# Designing a minibinder for a Eubacteriales amidohydrolase

The target is an amidohydrolase from Eubacteriales, possibly a single domain of it.

Target sequence: MNQADLSLAAALRHALHAHPELSGQETWTKARLMDFLMEHTHLALYDRGSWFYALCRGRGEGKIAFRADFDALPIEETCDLPYHSQCPGVAHKCGHDGHSAALALLGLTLERTGADRDVTSSFSPPRRWGPAAKPAPLC

Starting binder sequence: NPFFSSSKIILLVFLIMQAIQYVIEHDDEEVDPEDLRKFLKKVLKERGFDSFSEEEFDDIFDLVMKFLKLFFQ

Predicted starting complex, target first:
Amino acid sequence: MNQADLSLAAALRHALHAHPELSGQETWTKARLMDFLMEHTHLALYDRGSWFYALCRGRGEGKIAFRADFDALPIEETCDLPYHSQCPGVAHKCGHDGHSAALALLGLTLERTGADRDVTSSFSPPRRWGPAAKPAPLC
Amino acid sequence: NPFFSSSKIILLVFLIMQAIQYVIEHDDEEVDPEDLRKFLKKVLKERGFDSFSEEEFDDIFDLVMKFLKLFFQ
Repeated sequence: MNQADLSLAAALRHALHAHPELSGQETWTKARLMDFLMEHTHLALYDRGSWFYALCRGRGEGKIAFRADFDALPIEETCDLPYHSQCPGVAHKCGHDGHSAALALLGLTLERTGADRDVTSSFSPPRRWGPAAKPAPLC
Repeated sequence: NPFFSSSKIILLVFLIMQAIQYVIEHDDEEVDPEDLRKFLKKVLKERGFDSFSEEEFDDIFDLVMKFLKLFFQ
């Protein structure tokens, strides 16, 4: 992993942060992540509708999987950032933009180095019962 | 500049994700690097990742810090 990879991943996080999407509505986020990986890597991408995954086939045995939820929250952005949310009332406040960018950074690194085992990176809406999933109260 | 093994890349990504969560839980305020270092060492010990040298951890931690600075800048 080098400085160019870090800069690309940081720019990706800022783009995701500026374009947050609620759970079940992440169409642009999914497309942006897929486009990023297609532009910068030769990883196999598998479109599963609301989610997708990238596969790096390893040279040896073994498998590892990573997962990033890519939804945002129904909350107003309070920070004055150059890349602040362009969607009123929606913001990445749980760090899911950063998690997605970290997995994209893994993809950039795997493109250069390969892997000693199969590596799967999944990008998805939250699971209904997962730690990132919670009922939204009507306030 | 050295080529990372897949095991080190996997460790790096795991630590980056933990560090992002740490920053979020501290309301995006400036994070003391030494507090984050202690936290990440604690997480690694709890998860059984204790087969790396102090120098290997320091190299990976420096990359984690570069990541955070670029991401939250």

All structures and binding outcomes here are computed predictions, not laboratory measurements.

## The binder's first and third helices

Trial 1. What does K66R, in the binder's third helix, do?

Prediction: The modelled interaction is essentially unchanged. Lysine only grazes target L6, while arginine rests against it and hydrogen-bonds to target Q3. The added contact brings no clear benefit, so the starting design remains the running best.

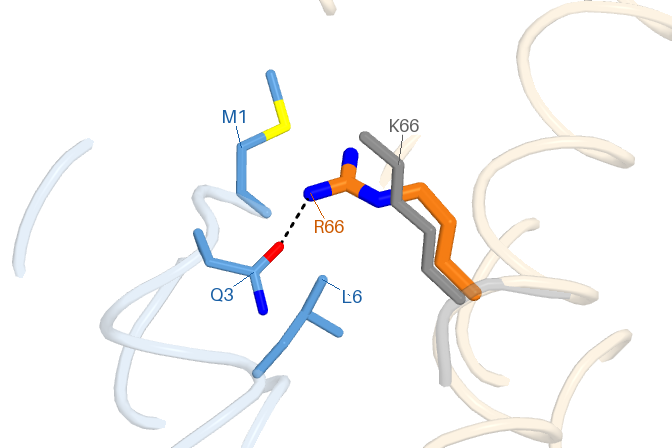
Binder K66R near target M1, Q3 and L6, with the old side chain gray, the new one orange and target residues blue. These views use one predicted model apiece and draw its polar contacts as dashes; only those that persist from model to model count as bonds in the text.

Trial 2. How does I10R, in the binder's first helix, fare?

Prediction: The calculation has no real preference, and I10 stays. Isoleucine lies against target strand residues I64 and F66, whereas arginine keeps only I64. New contacts elsewhere, including a backbone hydrogen bond from binder F4 to target D116, may offset the loss.

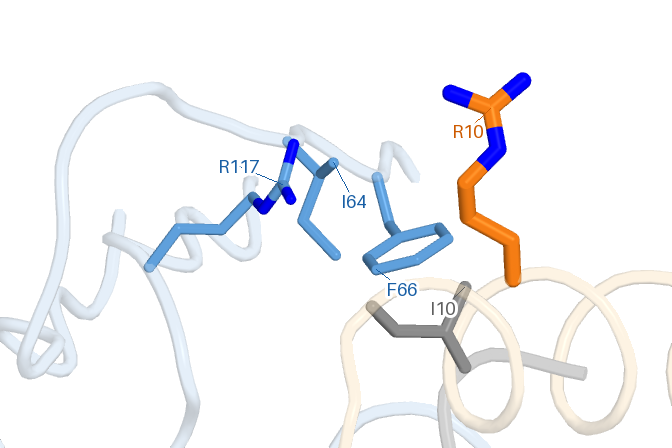
Binder I10R with target I64, F66 and R117.

Trial 3. What follows from I20S, further along the first helix?

Prediction: The modelled interaction gets weaker, and the mutation is dropped. Isoleucine covers target helix residues G98 and H99, but serine makes no lasting contact. Glycine has no side chain to offer, so the binder probably has to supply the nonpolar bulk here.

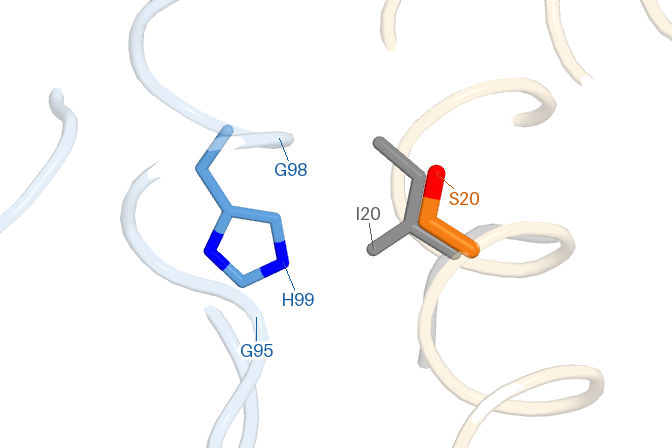
Binder I20S with target G95, G98 and H99.

Trial 4. What is the effect of S7H, early in the first helix?

Prediction: Binding is expected to stay about the same. Serine hydrogen-bonds to target loop residue R117, and histidine finds no steady partner. That bond appears dispensable, perhaps because water can replace it. The running best keeps S7.

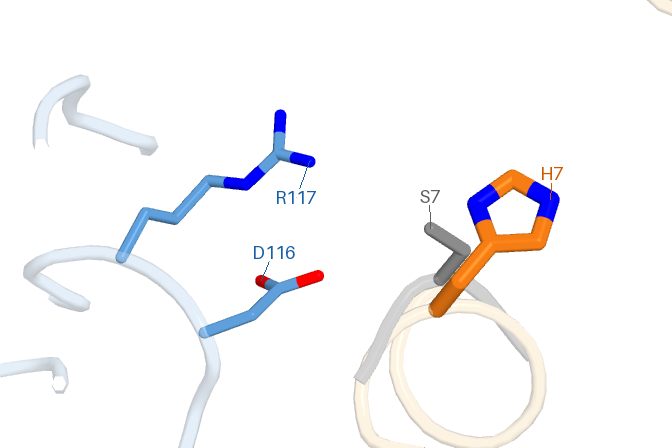
Binder S7H with target D116 and R117.

Trial 5. How does the calculation treat I9T in the same helix?

Prediction: It is neither favored nor disfavored, and I9 stays. Isoleucine touches target T109 and T113, while the smaller threonine reaches only T109. Binder V13 also picks up target A102, which may compensate.

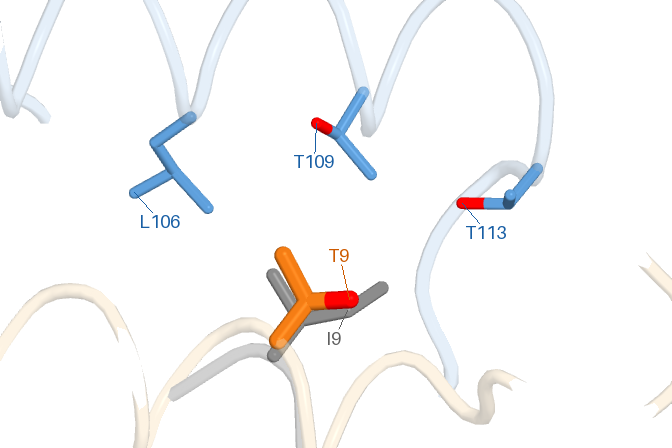
Binder I9T with target L106, T109 and T113.

Trial 6. What happens with V13Y/L63D, in the first and third helices respectively?

Prediction: The modelled interaction gets stronger, and this becomes the running best. Valine contacts target F66 and L106. Tyrosine keeps both, extends to L105 and T109, and hydrogen-bonds to T109, a plausible fit for a nonpolar ring with a polar tip. Binder position 63 touches target M1 as either leucine or aspartate. Because the mutations arrive together, neither can take the credit alone.

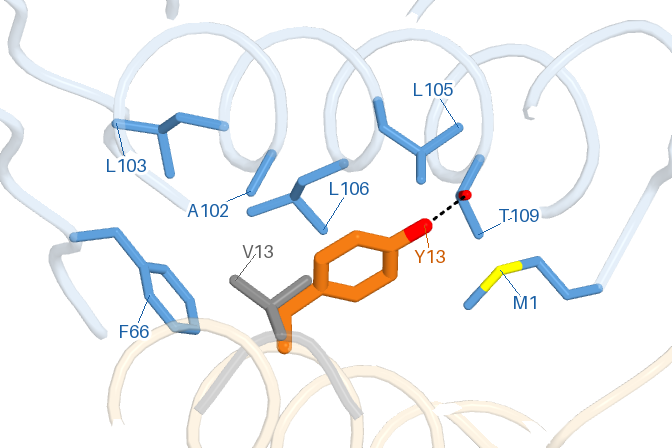
Binder V13Y with target residues including F66, L105, L106 and T109.

## Along the target helix bearing H99 and A102

Trial 7. What does M17T, midway along the binder's first helix, do?

Prediction: It is predicted to diminish binding, so M17 is retained. Methionine lies against target H99 and hydrogen-bonds to it through the backbone, whereas threonine hardly reaches it. A short, branched side chain probably cannot span this gap. Binder S6 also loses its hold on target D116.

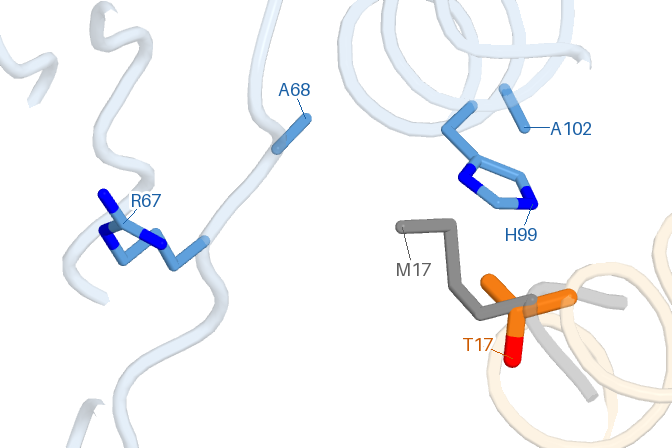
Binder M17T with target R67, A68, H99 and A102.

Trial 8. How does F67D, in the third helix, fare?

Prediction: The calculation strongly disfavors it, and it is discarded. Phenylalanine sits among target L6, A102 and L105. Aspartate touches M1 and L6 but loses the other two. Placing a charge in these nonpolar surroundings probably means shedding water with little in return.

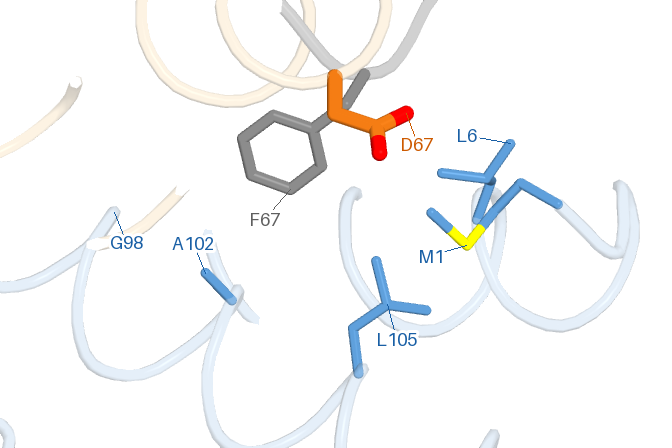
Binder F67D with target M1, L6, A102 and L105.

## The two ends of the binder's first helix

Trial 9. What comes of P2K/I10R, in the binder's opening loop and first helix?

Prediction: The modelled interaction gets weaker, and neither mutation is kept. Proline brushes target T113, while lysine has no stable contact. At binder position 10, arginine keeps target I64 but loses R117, possibly through repulsion between like charges. I10R alone is neutral in trial 2, but on a different background, so the blame cannot be assigned.

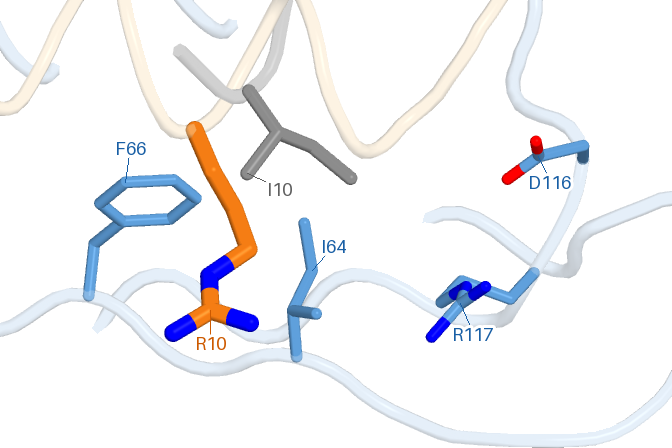
Binder I10R with target I64, F66, D116 and R117.

Trial 10. What does Q21I, late in the first helix, change?

Prediction: The calculation sees little difference, so Q21 stays. Glutamine skims target C94 and H99, and isoleucine skims only H99. With so little contact either way, a more nonpolar side chain seems to have nothing to gain.

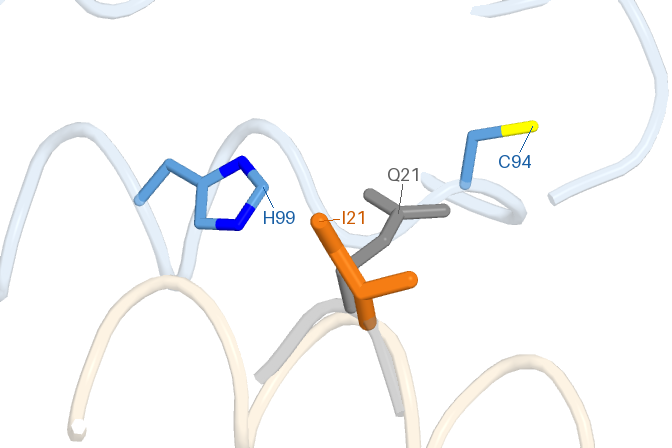
Binder Q21I with target C94 and H99.

## The binder's third helix and the rim of the site

Trial 11. How does F71I, at the end of the third helix, fare?

Prediction: Modelled binding holds roughly level, and F71 stays. Phenylalanine contacts target A9, A10, R13 and A101. Isoleucine retains only R13, including the backbone hydrogen bond to it. The contacts do not explain why so much lost packing costs so little.

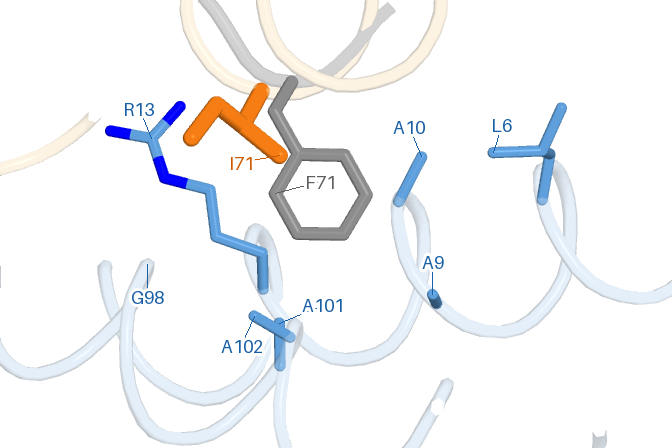
Binder F71I with target residues including A9, A10, R13 and A101.

Trial 12. What follows from I24W, near the end of the first helix?

Prediction: The modelled interaction is about as strong as before. Isoleucine rests on target loop residues C94 and G95. Tryptophan contacts K93, C94 and P137 and hydrogen-bonds to the K93 backbone. The loop apparently accommodates a large ring without rewarding it, and I24 remains.

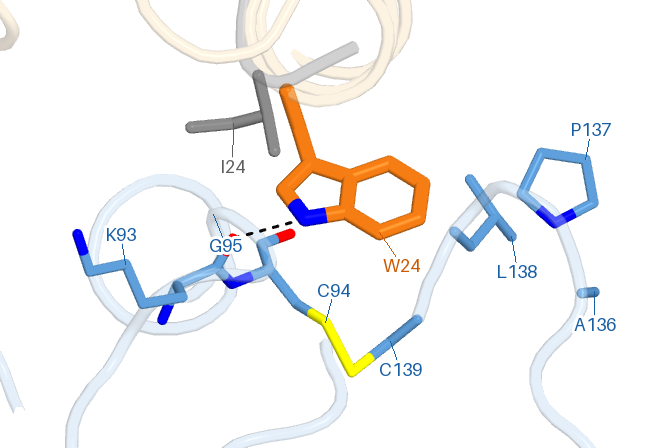
Binder I24W with target residues including K93, C94, G95 and P137.

Trial 13. What is the effect of L70Y in the third helix?

Prediction: No clear change in binding is expected, so L70 stays. Both side chains lie against target L6 and A10, and tyrosine adds hydrogen bonds to target Q3 and S7. These may simply replace bonds that the same groups would make with water.

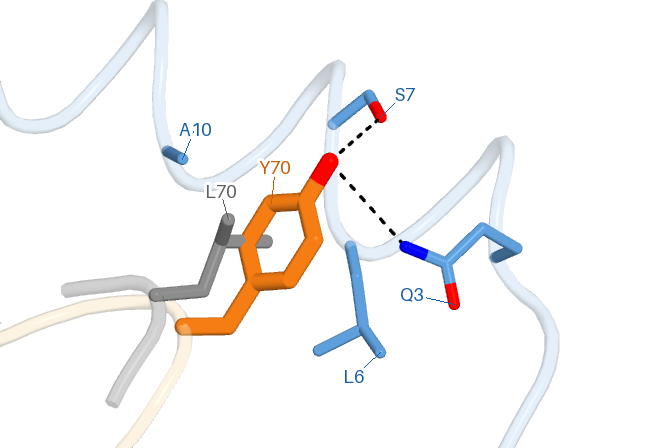
Binder L70Y with target Q3, L6, S7 and A10.

Trial 14. What does F67M, in the same helix, do?

Prediction: It is predicted to boost binding and joins V13Y/L63D in the running best. Methionine keeps target L6 but gives up phenylalanine's contacts with A102 and L105. Meanwhile, binder F71 gains target A102 and a backbone hydrogen bond to H14, and binder F72 meets target R13. A flexible side chain that, unlike aspartate, stays nonpolar may let the helix end settle better.

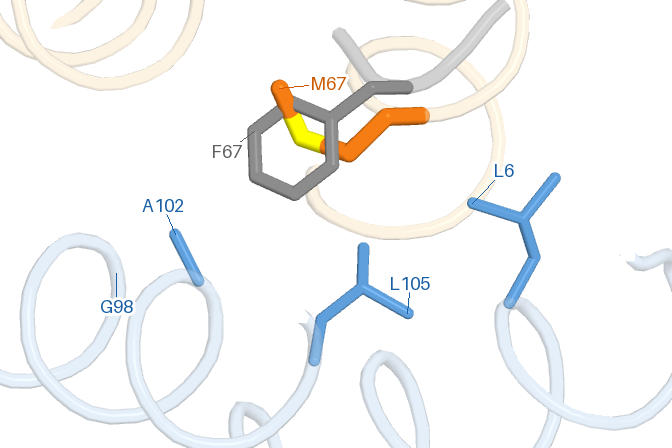
Binder F67M with target L6, G98, A102 and L105.

Trial 15. How does the calculation treat F3L/F71M, in the first and third helices?

Prediction: The pair is disfavored and set aside. Binder position 3 has no steady contact as either residue. Methionine at 71 keeps target A10, R13, A101 and the backbone bonds, but loses A9, G98 and A102. Binder Y13 also loses its hydrogen bonds to target L105 and T109. Neither mutation is isolated, and the neutral F71I cautions against blaming the missing ring alone.

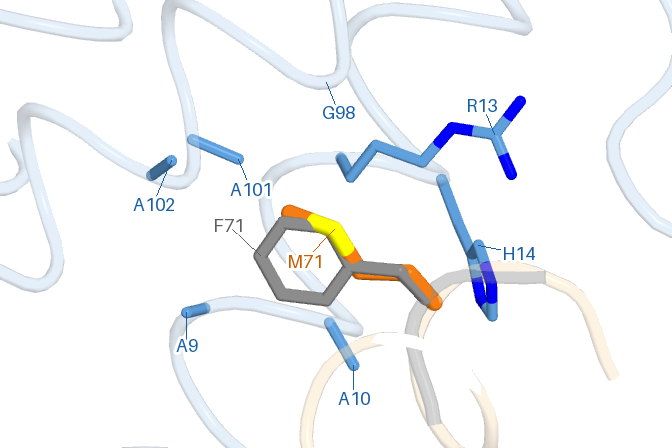
Binder F71M with target residues including A9, A10, R13, G98 and A102.

## The target-facing side of the binder's first helix

Trial 16. What happens with Q21W?

Prediction: The modelled interaction gets much weaker, and Q21 is retained. Glutamine only grazes target C94 and H99. Tryptophan presses against G98 and H99 and hydrogen-bonds to H99, but the binder as a whole now sits differently. Since isoleucine is tolerated here, the ring may be too large for the original arrangement.

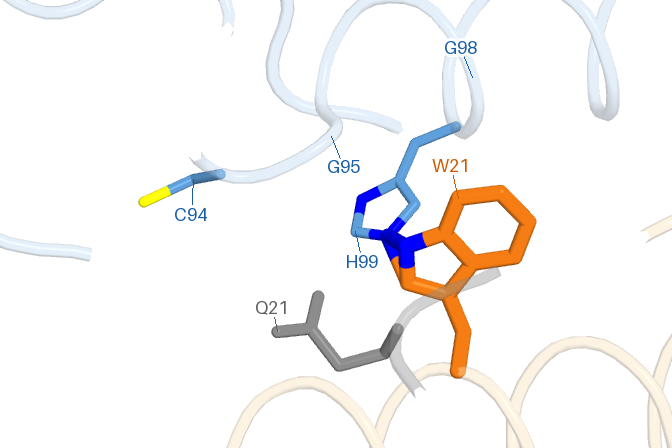
Binder Q21W with target C94, G95, G98 and H99.

Trial 17. What comes of I10L/D63W, in the first and third helices?

Prediction: Together they are predicted to diminish binding, and both are dropped. Leucine keeps target I64 and trades R117 for F66. Tryptophan keeps aspartate's contact with target M1 and adds L6, while binder M17 loses target L103. These shifts do not clearly explain the decline or show which mutation causes it.

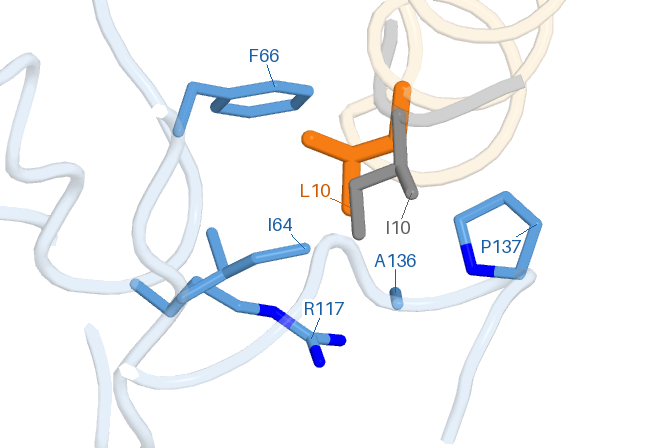
Binder I10L with target residues including I64, F66 and R117.

Trial 18. How does Y13A fare?

Prediction: The calculation is largely indifferent, and Y13 stays. Alanine keeps target F66 but loses tyrosine's packing with L105 and L106 and its hydrogen bonds to T109 and the L105 backbone. New contacts, such as binder I16 with target A102, may compensate. Tyrosine is therefore not essential in this background, and the source of the gain in trial 6 remains uncertain.

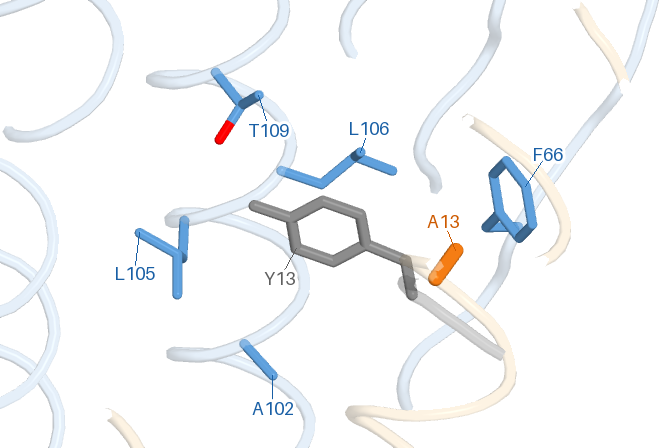
Binder Y13A with target F66, A102, L105, L106 and T109.

Trial 19. What does I10Y do?

Prediction: The calculation favors it, making this the running best. Isoleucine contacts target I64 and R117. Tyrosine keeps both, adds F66 and V119, and hydrogen-bonds to D116. Its ring probably covers the nonpolar strand surface while its hydroxyl meets the neighboring loop, a combination that neither arginine nor leucine achieves.

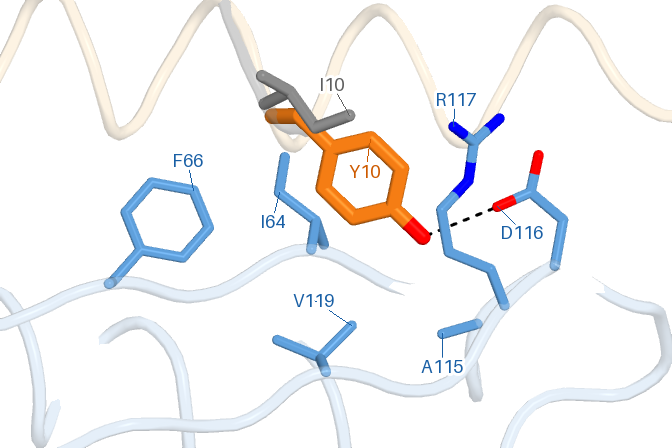
Binder I10Y with target residues including I64, F66, D116, R117 and V119.

## What this target wants from a binder

The best design overall carries I10Y/V13Y/L63D/F67M. Its modelled interface is confident, and it is predicted to bind far better than the starting design.

Final binder sequence: NPFFSSSKIYLLYFLIMQAIQYVIEHDDEEVDPEDLRKFLKKVLKERGFDSFSEEEFDDIFDDVMKMLKLFFQ

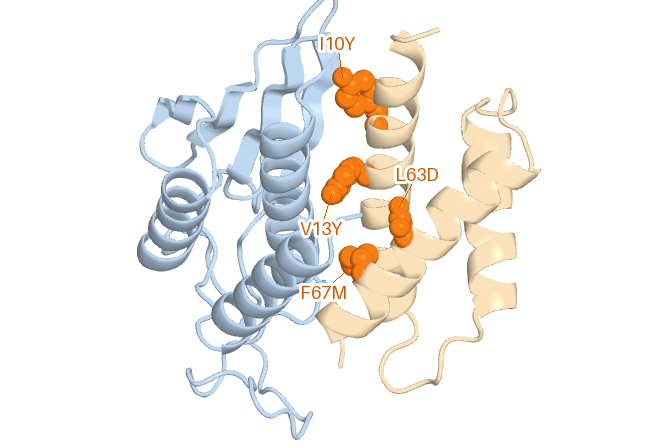
The final complex, with the target pale blue, the binder pale orange and side chains that differ from the start as orange spheres.

The predictions favor a largely nonpolar face formed by the binder's first and third helices. On the first, position 10 does best with tyrosine, which spans the target's strand surface and reaches D116. Positions 17 and 20 favor methionine and isoleucine over short polar residues for covering the target's G98 and H99 region. Binder Y13 lies against target F66, L105, L106 and T109, although alanine does about as well.

On the third helix, position 67 favors flexible, nonpolar methionine beside target L6. Binder F71 makes broad contact around target A9, A10 and R13, though isoleucine is tolerated in an earlier background. Aspartate at binder position 63 is compatible with target M1, but its own contribution is unresolved.

The calculations argue most strongly against aspartate at binder position 67 and tryptophan at 21. They give no clear reward for extra hydrogen bonds from binder positions 24, 66 or 70, so added contacts alone are a poor guide to predicted binding.